# Reading a nanobody interface, mutation by mutation

The target is an ArnR1-like winged helix-turn-helix domain-containing protein from a Candidatus Bathyarchaeota archaeon, possibly one domain of it: MVPKKMKRRSKLEIYLDILEAVSKTGKLTHIGNMANLSWKDAVKHLEFLKNKGFVETVKTGNGREEYKLTQKGYEALETLQKITDALAPKLTY

The starting binder is a nanobody (VHH): QVQLQESGGGLVQAGGSLRLSCAVSGITVSEAFMYWYRQAPGKQRELVAIIGPGGNTYYADSAKGRFTISRDNTKNTVYLQMDNLKPEDTAVYYCNAYKDKRSYWGQGTQVTVSS

Here is the predicted structure of the unmutated complex.
């Protein structure tokens, strides 16, 4: 079976999608929607990434918590993005 | 078609400043991850700075405190302000855009810092 028939993302693909979403929004519900994750799965993965030092929480002016990439998070994001591009099929015209 | 064109490189004395520009067409810079890399003769290409779609920035240790990445969304252009330049900053500087799982590179601009 070729990979493009698989319906599930790998863990690394999920984490890349989450890291990209966090760079766009700090709000948990928006991160979940952008990364195509349920609320429970988004919380689970964000806590894992937080424990690894890739994301952190910050308090907004109204006391709500939002997620933000750390320096280590940006380095992981860059690495995953470049690997993903390097392994993707190239379109040629 | 996506195109990235760097400009603003040149020869500058140590301690001087340069501003690099990356004019982009085919994608919107505010919707992409925009990067600056550099490659010195005989060395591997290295990451210098990132500006993400949300406007947050990252700097490699070699760039912190001296370089500033920014963008102008109305001109669809990304900048790298380089201050207090040192001879070790001599390199070809490349702009890179990442969007929708694809990466696009400019051709680079030469920066030469004389002592």
């Amino acid at each position: 079976m070729v990979p493009k028939k698989m319906k599930r993302r790998s863990k690394l693909e999920i984490y890349l999608d989450i890291l990209e979403a966090v760079s766009k929004t700090g709000k948990l519900t928006h991160i979940g929607n952008m990364a195509n994750l349920s609320w429970k799965d988004a919380v689970k993965h964000l806590e894992f990434l937080k424990n690894k030092g890739f994301v952190e929480t910050v308090k907004t002016g109204n006391g709500r918590e939002e997620y933000k990439l750390t320096q280590k998070g940006y380095e992981a994001l860059e690495t995953l993005q470049k690997i993903t591009d390097a392994l993707a099929p190239k379109l040629t015209y | 078609q996506v195109q990235l064109q760097e400009s603003g490189g040149g020869l500058v004395q140590a301690g001087g400043s340069l501003r690099l520009s990356c004019a982009v067409s085919g994608i919107t810079v505010s919707e992409a991850f925009m990067y600056w890399y550099r490659q010195a003769p005989g060395k591997q290409r290295e990451l210098v700075a990132i500006i993400g779609p949300g406007g947050n920035t990252y700097y490699a240790d070699s760039a912190k405190g001296r370089f500033t990445i920014s963008r102008d969304n109305t001109k669809n252009t990304v900048y790298l302000q380089m201050d207090n330049l040192k001879p070790e900053d001599t390199a070809v500087y490349y702009c890179n855009a990442y969007k929708d799982k694809r990466s696009y590179w400019g051709q680079g601009t030469q920066v030469t810092v004389s002592s």

The site is mostly helical, spanning target residues L16 to K24 and Q71 to D85, with A88 and P89 in a loop beyond. The nanobody faces it with all three CDR loops and framework residues Y37 and L47. Numbering is sequential along each chain, with no antibody scheme.

All structures and binding changes here are computed, and none has been checked by measurement. Every mutation is in the binder, and each variant is compared with the reference, the best design up to that point.

## 1. Y98D

Would the Y98D variant bind more weakly than the reference, or more strongly? More weakly, the prediction says.

In CDR3, Y98 hydrogen-bonds to target E20 and rests against target Q81. With aspartate, the binder adopts a different pose, in which D98 forms a salt bridge with target R64. A short, negative side chain is probably a poor replacement for a ring beside the acidic E20. The starting design remains the reference.

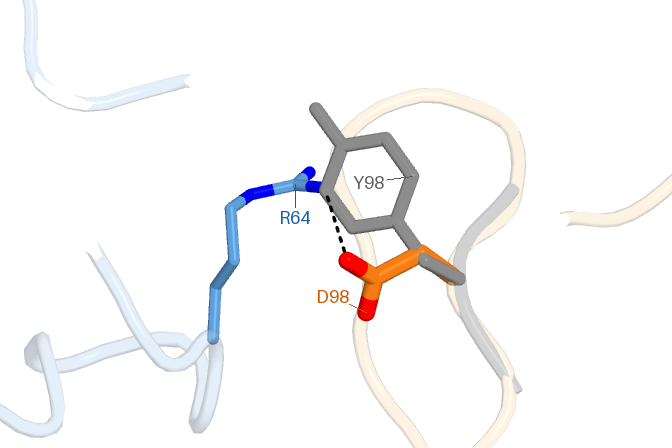
Y98D near target R64, with the old binder laid onto the new pose; in close-ups the old side chain is gray, the new one orange and target residues blue. These views use one predicted model apiece and draw its polar contacts as dashes; the text counts only contacts that most of the models share.

## 2. N56G

Is there any binding benefit from N56G? Yes, a predicted one.

N56 in CDR2 only grazes target S23 and Y74, and glycine keeps a faint contact with Y74. The contacts do not explain the gain, though glycine may let the loop bend or approach the target more comfortably. N56G is carried forward.

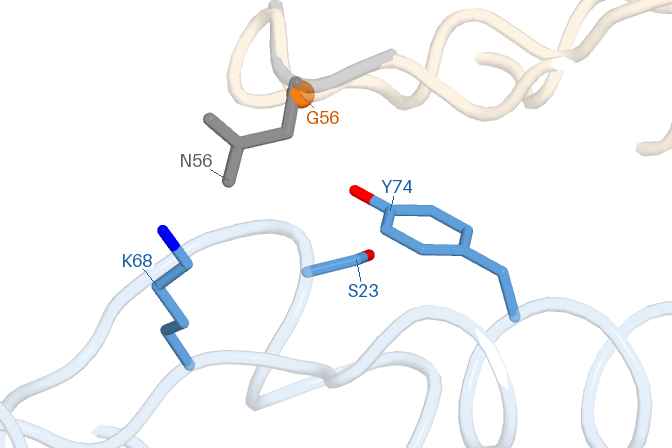
N56G with target S23, K68 and Y74.

## 3. S103G

Is the S103G variant worse at binding than the reference? No, it is predicted to be about equivalent.

This CDR3 position hydrogen-bonds to target D85 through its backbone, which glycine does just as serine does. The side chain seems dispensable, and the reference is unchanged.

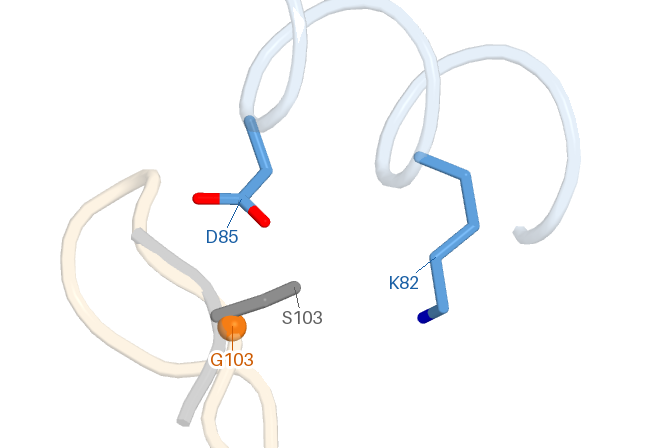
S103G with target K82 and D85.

## 4. F33H

What is the predicted effect of F33H on binding? Negative.

F33 in CDR1 lies against target E20, S23 and L77. Histidine keeps those contacts and adds hydrogen bonds to target S23 and Q81, while binder P53 also meets S23. The loss is not obvious from the contacts. Perhaps burying a polar ring costs more than its bonds repay. The reference keeps F33.

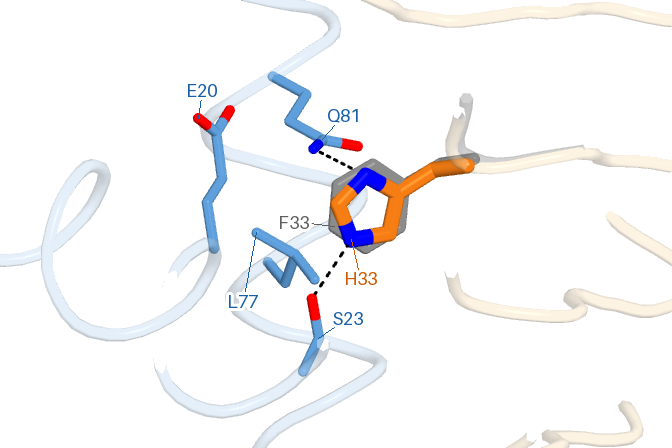
F33H with target E20, S23, L77 and Q81.

## 5. F33T

What happens to binding if F33T is introduced? It is expected to increase.

Threonine gives up the ring's contacts with target E20, S23 and L77 and hydrogen-bonds to target Q81. Binder P53 gains contact with S23, while binder K101 loses a salt bridge with E20. Histidine also reaches Q81, so that bond alone is unlikely to be the reason; threonine may succeed by offering it from a much smaller side chain. F33T joins the reference.

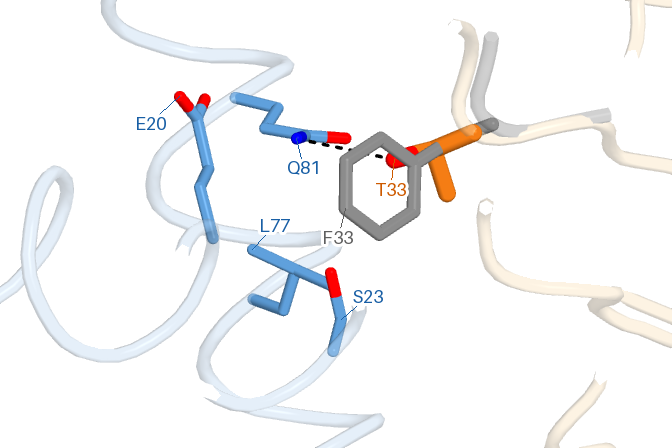
F33T with target E20, S23, L77 and Q81.

## 6. G56V

Does G56V improve binding? No, it makes predicted binding far worse.

In the current reference, the backbone of G56 hydrogen-bonds to target Y74. With valine, the binder cannot be placed reliably. A branched side chain may crowd this close approach or resist a backbone shape that glycine allows. G56 stays.

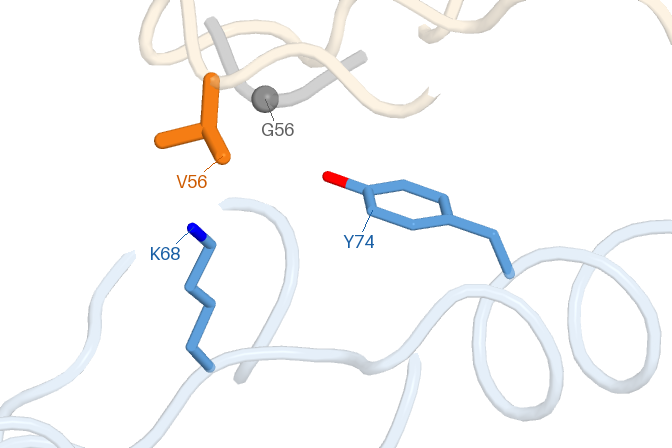
G56V with target K68 and Y74.

## 7. G52A, Y98F and S103G

Would a variant with G52A, Y98F and S103G bind more weakly or more strongly? More strongly, according to the prediction.

In CDR2, G52 hardly reaches target S23, whereas alanine's methyl group fits against S23 and Y74. In CDR3, Y98 contacts target Q81, and phenylalanine extends that contact to T84 and D85. G103 keeps the backbone bond to D85 but loses serine's additional contact with it. Binder G56 loses its bond to target Y74.

Closer nonpolar packing is a plausible explanation. S103G was neutral alone in an earlier design, which points toward the other two mutations, but neither is tested separately. All three are carried forward.

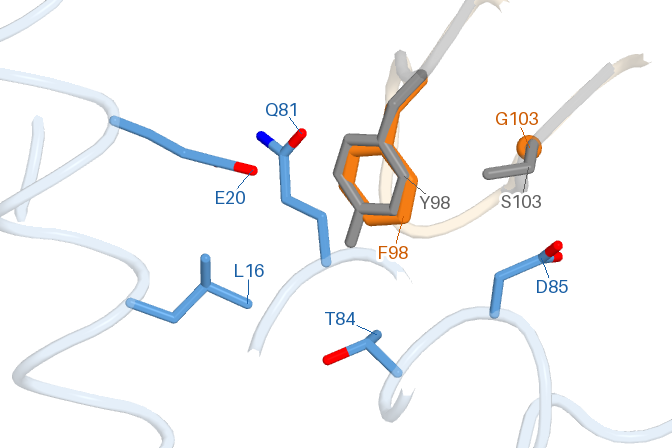
Y98F and S103G with target L16, E20, Q81, T84 and D85.

## 8. Y58D

Does Y58D bring any binding benefit? None; it is predicted to be a severe liability.

Y58 in CDR2 lies along target Q71, Y74 and E75 and hydrogen-bonds to E75. The aspartate variant has no dependable pose. It removes a broad ring and would put negative charge near E75, and either could account for the result. Y58 stays.

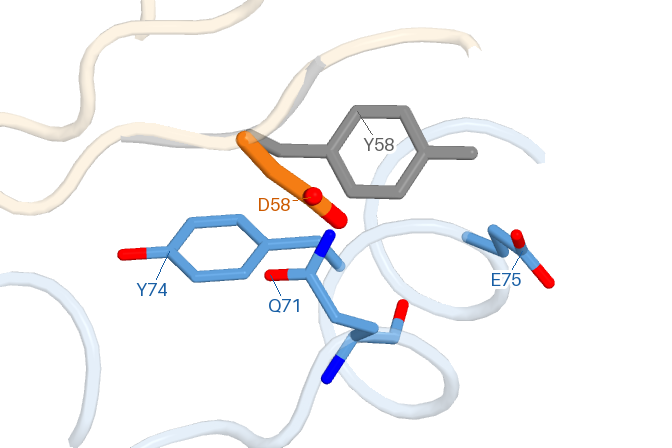
Y58D laid onto the earlier design's pose, with target Q71, Y74 and E75.

## 9. F98R

Is the F98R variant worse at binding than the reference? Yes, it is computed to be worse.

F98 rests on target Q81, T84 and D85. Arginine still touches Q81 and D85 and forms salt bridges with target E20 and D85. However, binder T33 loses its bond to Q81, binder K101 its contact with T84, and binder R102 its bond to the backbone of target P89. The charge pairing apparently fails to repay the disturbance around it. F98 stays.

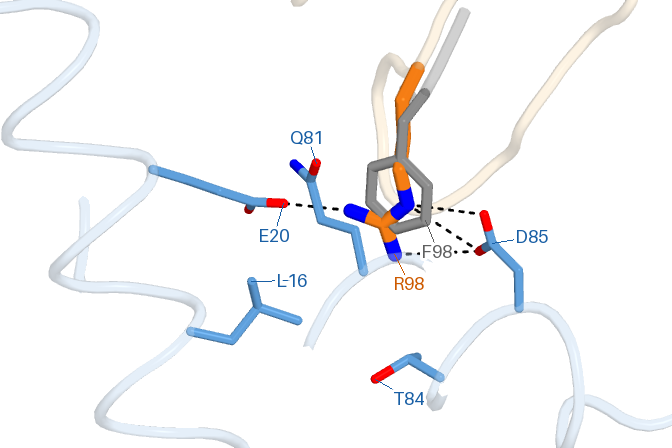
F98R with target L16, E20, Q81, T84 and D85.

## 10. R102F

How does R102F affect predicted binding, in brief? Very negatively.

R102 in CDR3 hydrogen-bonds to the backbone of target P89, in the loop past the helix. A phenylalanine side chain cannot make that bond, and no trustworthy pose emerges. The bond, or a positive charge near the acidic target D85, may help hold CDR3 in place. R102 stays.

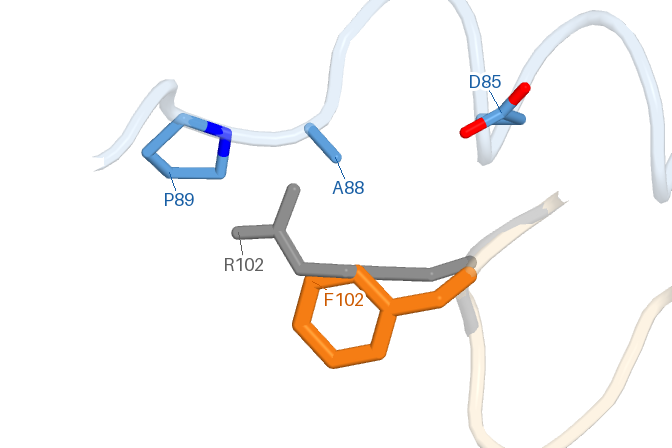
R102F laid onto the earlier design's pose, with target D85, A88 and P89.

## 11. T33Y, G56L and Y58L

What happens if T33Y, G56L and Y58L are introduced together? Predicted binding falls sharply.

The modelled complex is too uncertain to read new contacts from. The mutations replace T33, which bonds to target Q81, add bulk where G56 skims target Y74, and remove the Y58 hydroxyl that bonds to target E75. Each is a plausible cause, and none can be singled out. The reference stands.

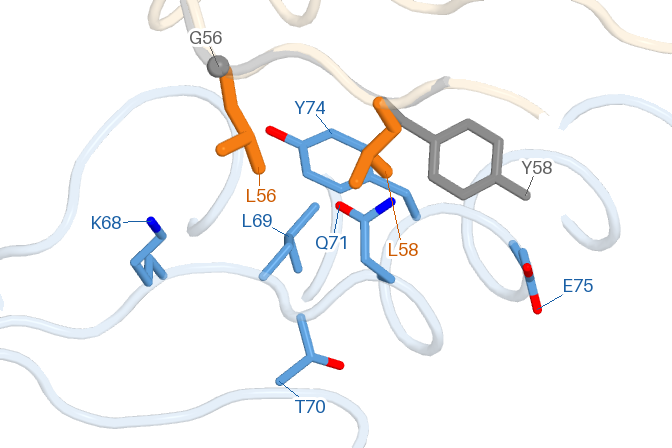
Y58L and G56L laid onto the earlier design's pose, with target residues including Q71, Y74 and E75.

## 12. T57I

Does T57I improve binding? No, it is predicted to be roughly neutral.

Both side chains at this CDR2 position only brush target Q71 and Y74. Binder W105 gains a contact with target K82, to no clear advantage. Position 57 seems peripheral, and the reference keeps threonine.

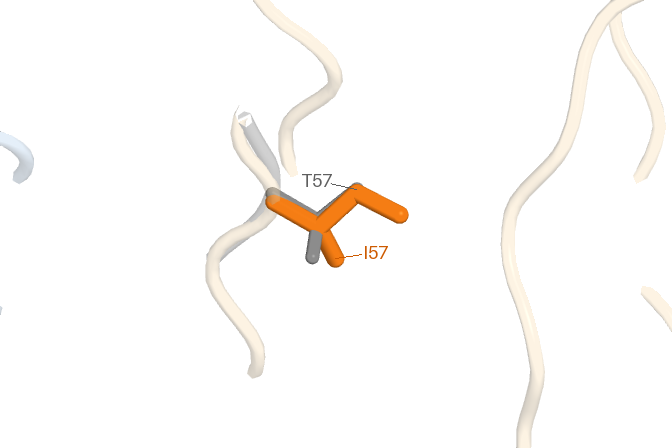
T57I, with no target residue close enough to be drawn.

## 13. T33E

Would the T33E variant bind more weakly or more strongly? Far more weakly, by prediction.

Threonine's hydrogen bond to target Q81 gives way to a complex with no well-defined pose. Glutamate is longer and would carry negative charge toward target E20 and the nonpolar L77, a likely mismatch. T33 stays.

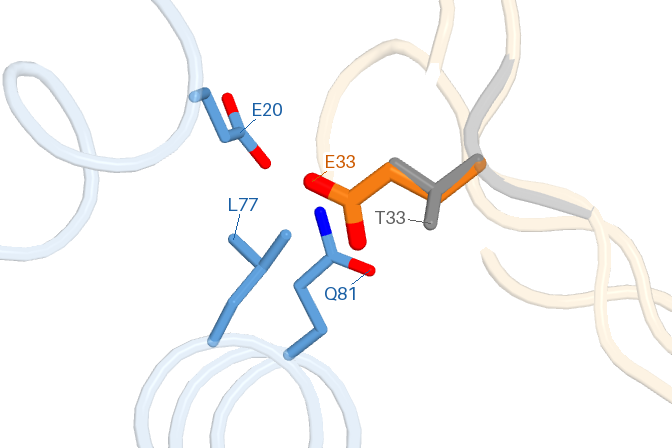
T33E laid onto the earlier design's pose, with target E20, L77 and Q81.

## 14. T33I

Is any binding benefit expected from T33I? None; it is a large liability in the model.

Isoleucine trades the bond to target Q81 for contacts with target S23, Y74 and L77, and the pose shifts. Binder N96 now bonds to Q81, and binder F98 and D100 engage target E20. Meanwhile, binder L47 leaves target E78, A52 leaves target S23, and Y58 loses its bond to target E75.

Isoleucine is branched like threonine, so the hydroxyl and smaller size probably matter more than the branching. The reference keeps T33.

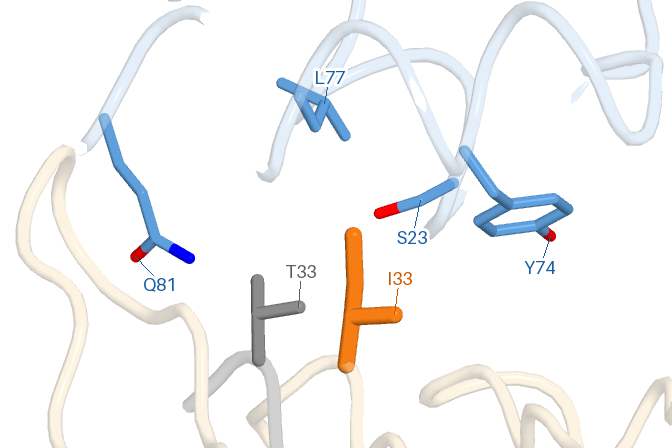
T33I with target S23, Y74, L77 and Q81.

## 15. G56S, Y58L and K101R

Is a variant with G56S, Y58L and K101R worse at binding? Yes, it is predicted to be far worse.

In the reference, K101 in CDR3 forms a salt bridge with target D17 and touches target T84. Arginine preserves the charge, but the variant also adds a side chain at 56 and removes the Y58 ring from target Q71, Y74 and E75. Its placement is unreliable, and K101R cannot be judged separately. None is kept.

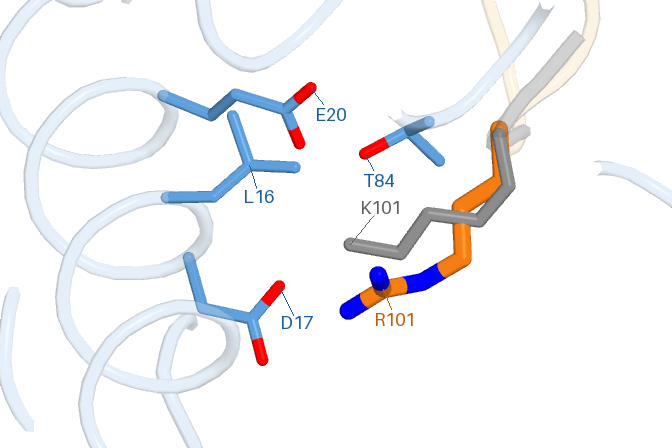
K101R laid onto the earlier design's pose, with target L16, D17, E20 and T84.

## 16. P53I

What is the predicted effect of P53I? Neutral.

P53 in CDR2 sits against target S23 and K24, while isoleucine touches only K24. Either nonpolar side chain seems adequate here, and the reference keeps proline.

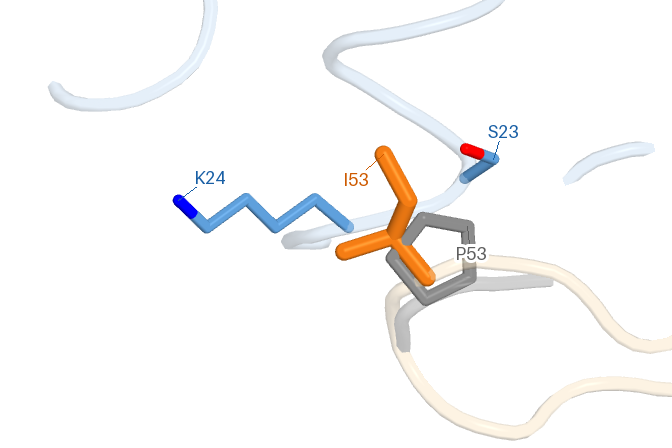
P53I with target S23 and K24.

## 17. Y35S, Y58T and F98V

What happens to binding with Y35S, Y58T and F98V? It is expected to drop steeply.

Y35 in CDR1 lies against target E78 and hydrogen-bonds to target Q81. Y58 covers target Q71, Y74 and E75, and F98 covers Q81, T84 and D85. With all these rings replaced by small side chains, no convincing pose remains. Lost surface along the helix is a likely cause, though the share of each mutation is unknown. The reference is unchanged.

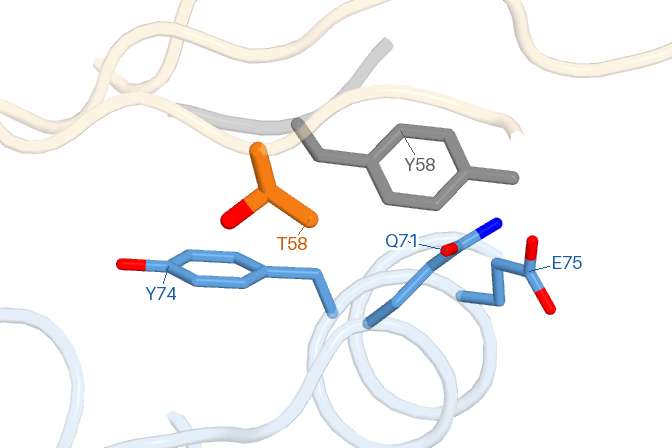
Y58T with target Q71, Y74 and E75.

## What the predictions favor

The best design is variant 7, carrying F33T, G52A, N56G, Y98F and S103G. It is predicted to bind far better than the start, with a confidently modelled interface.

Its sequence is: QVQLQESGGGLVQAGGSLRLSCAVSGITVSEATMYWYRQAPGKQRELVAIIAPGGGTYYADSAKGRFTISRDNTKNTVYLQMDNLKPEDTAVYYCNAFKDKRGYWGQGTQVTVSS

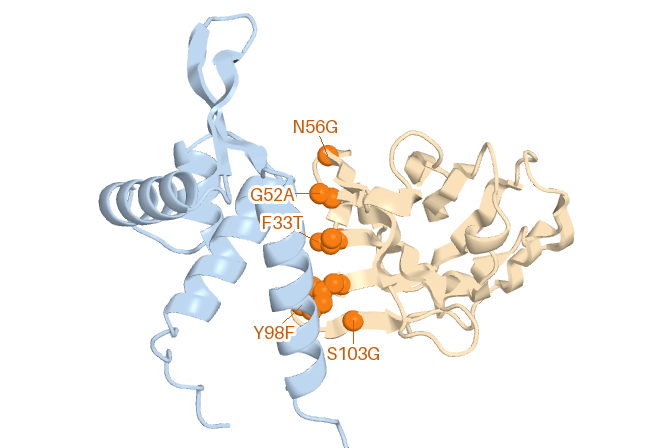
The whole final complex, with the target pale blue, the binder pale orange and side chains that differ from the start as orange spheres.

The predictions favor aromatic side chains along the target helix from Q71 to D85: binder Y58 at Q71, Y74 and E75, Y35 at E78 and Q81, and F98 at Q81, T84 and D85. Every variant lacking Y58 fares far worse, although only Y58D tests it alone. Binder Y37, L47, I50 and N96 also contact this helix but are untested.

Small residues suit CDR1 position 33 and parts of CDR2: threonine at 33 bonding to target Q81, glycine at 56 beside target Y74 and, with less direct evidence, alanine at 52. In CDR3, the favored design keeps R102 bonded to the target P89 backbone and K101 paired with target D17. Positions 53, 57 and 103 tolerate the substitutions tried.

The predictions argue against acidic residues at binder positions 33, 58 and 98, arginine at 98, larger side chains at 33 or 56, and phenylalanine at 102. On this target, a new hydrogen bond or salt bridge is no assurance of a predicted gain, especially when neighboring contacts are lost.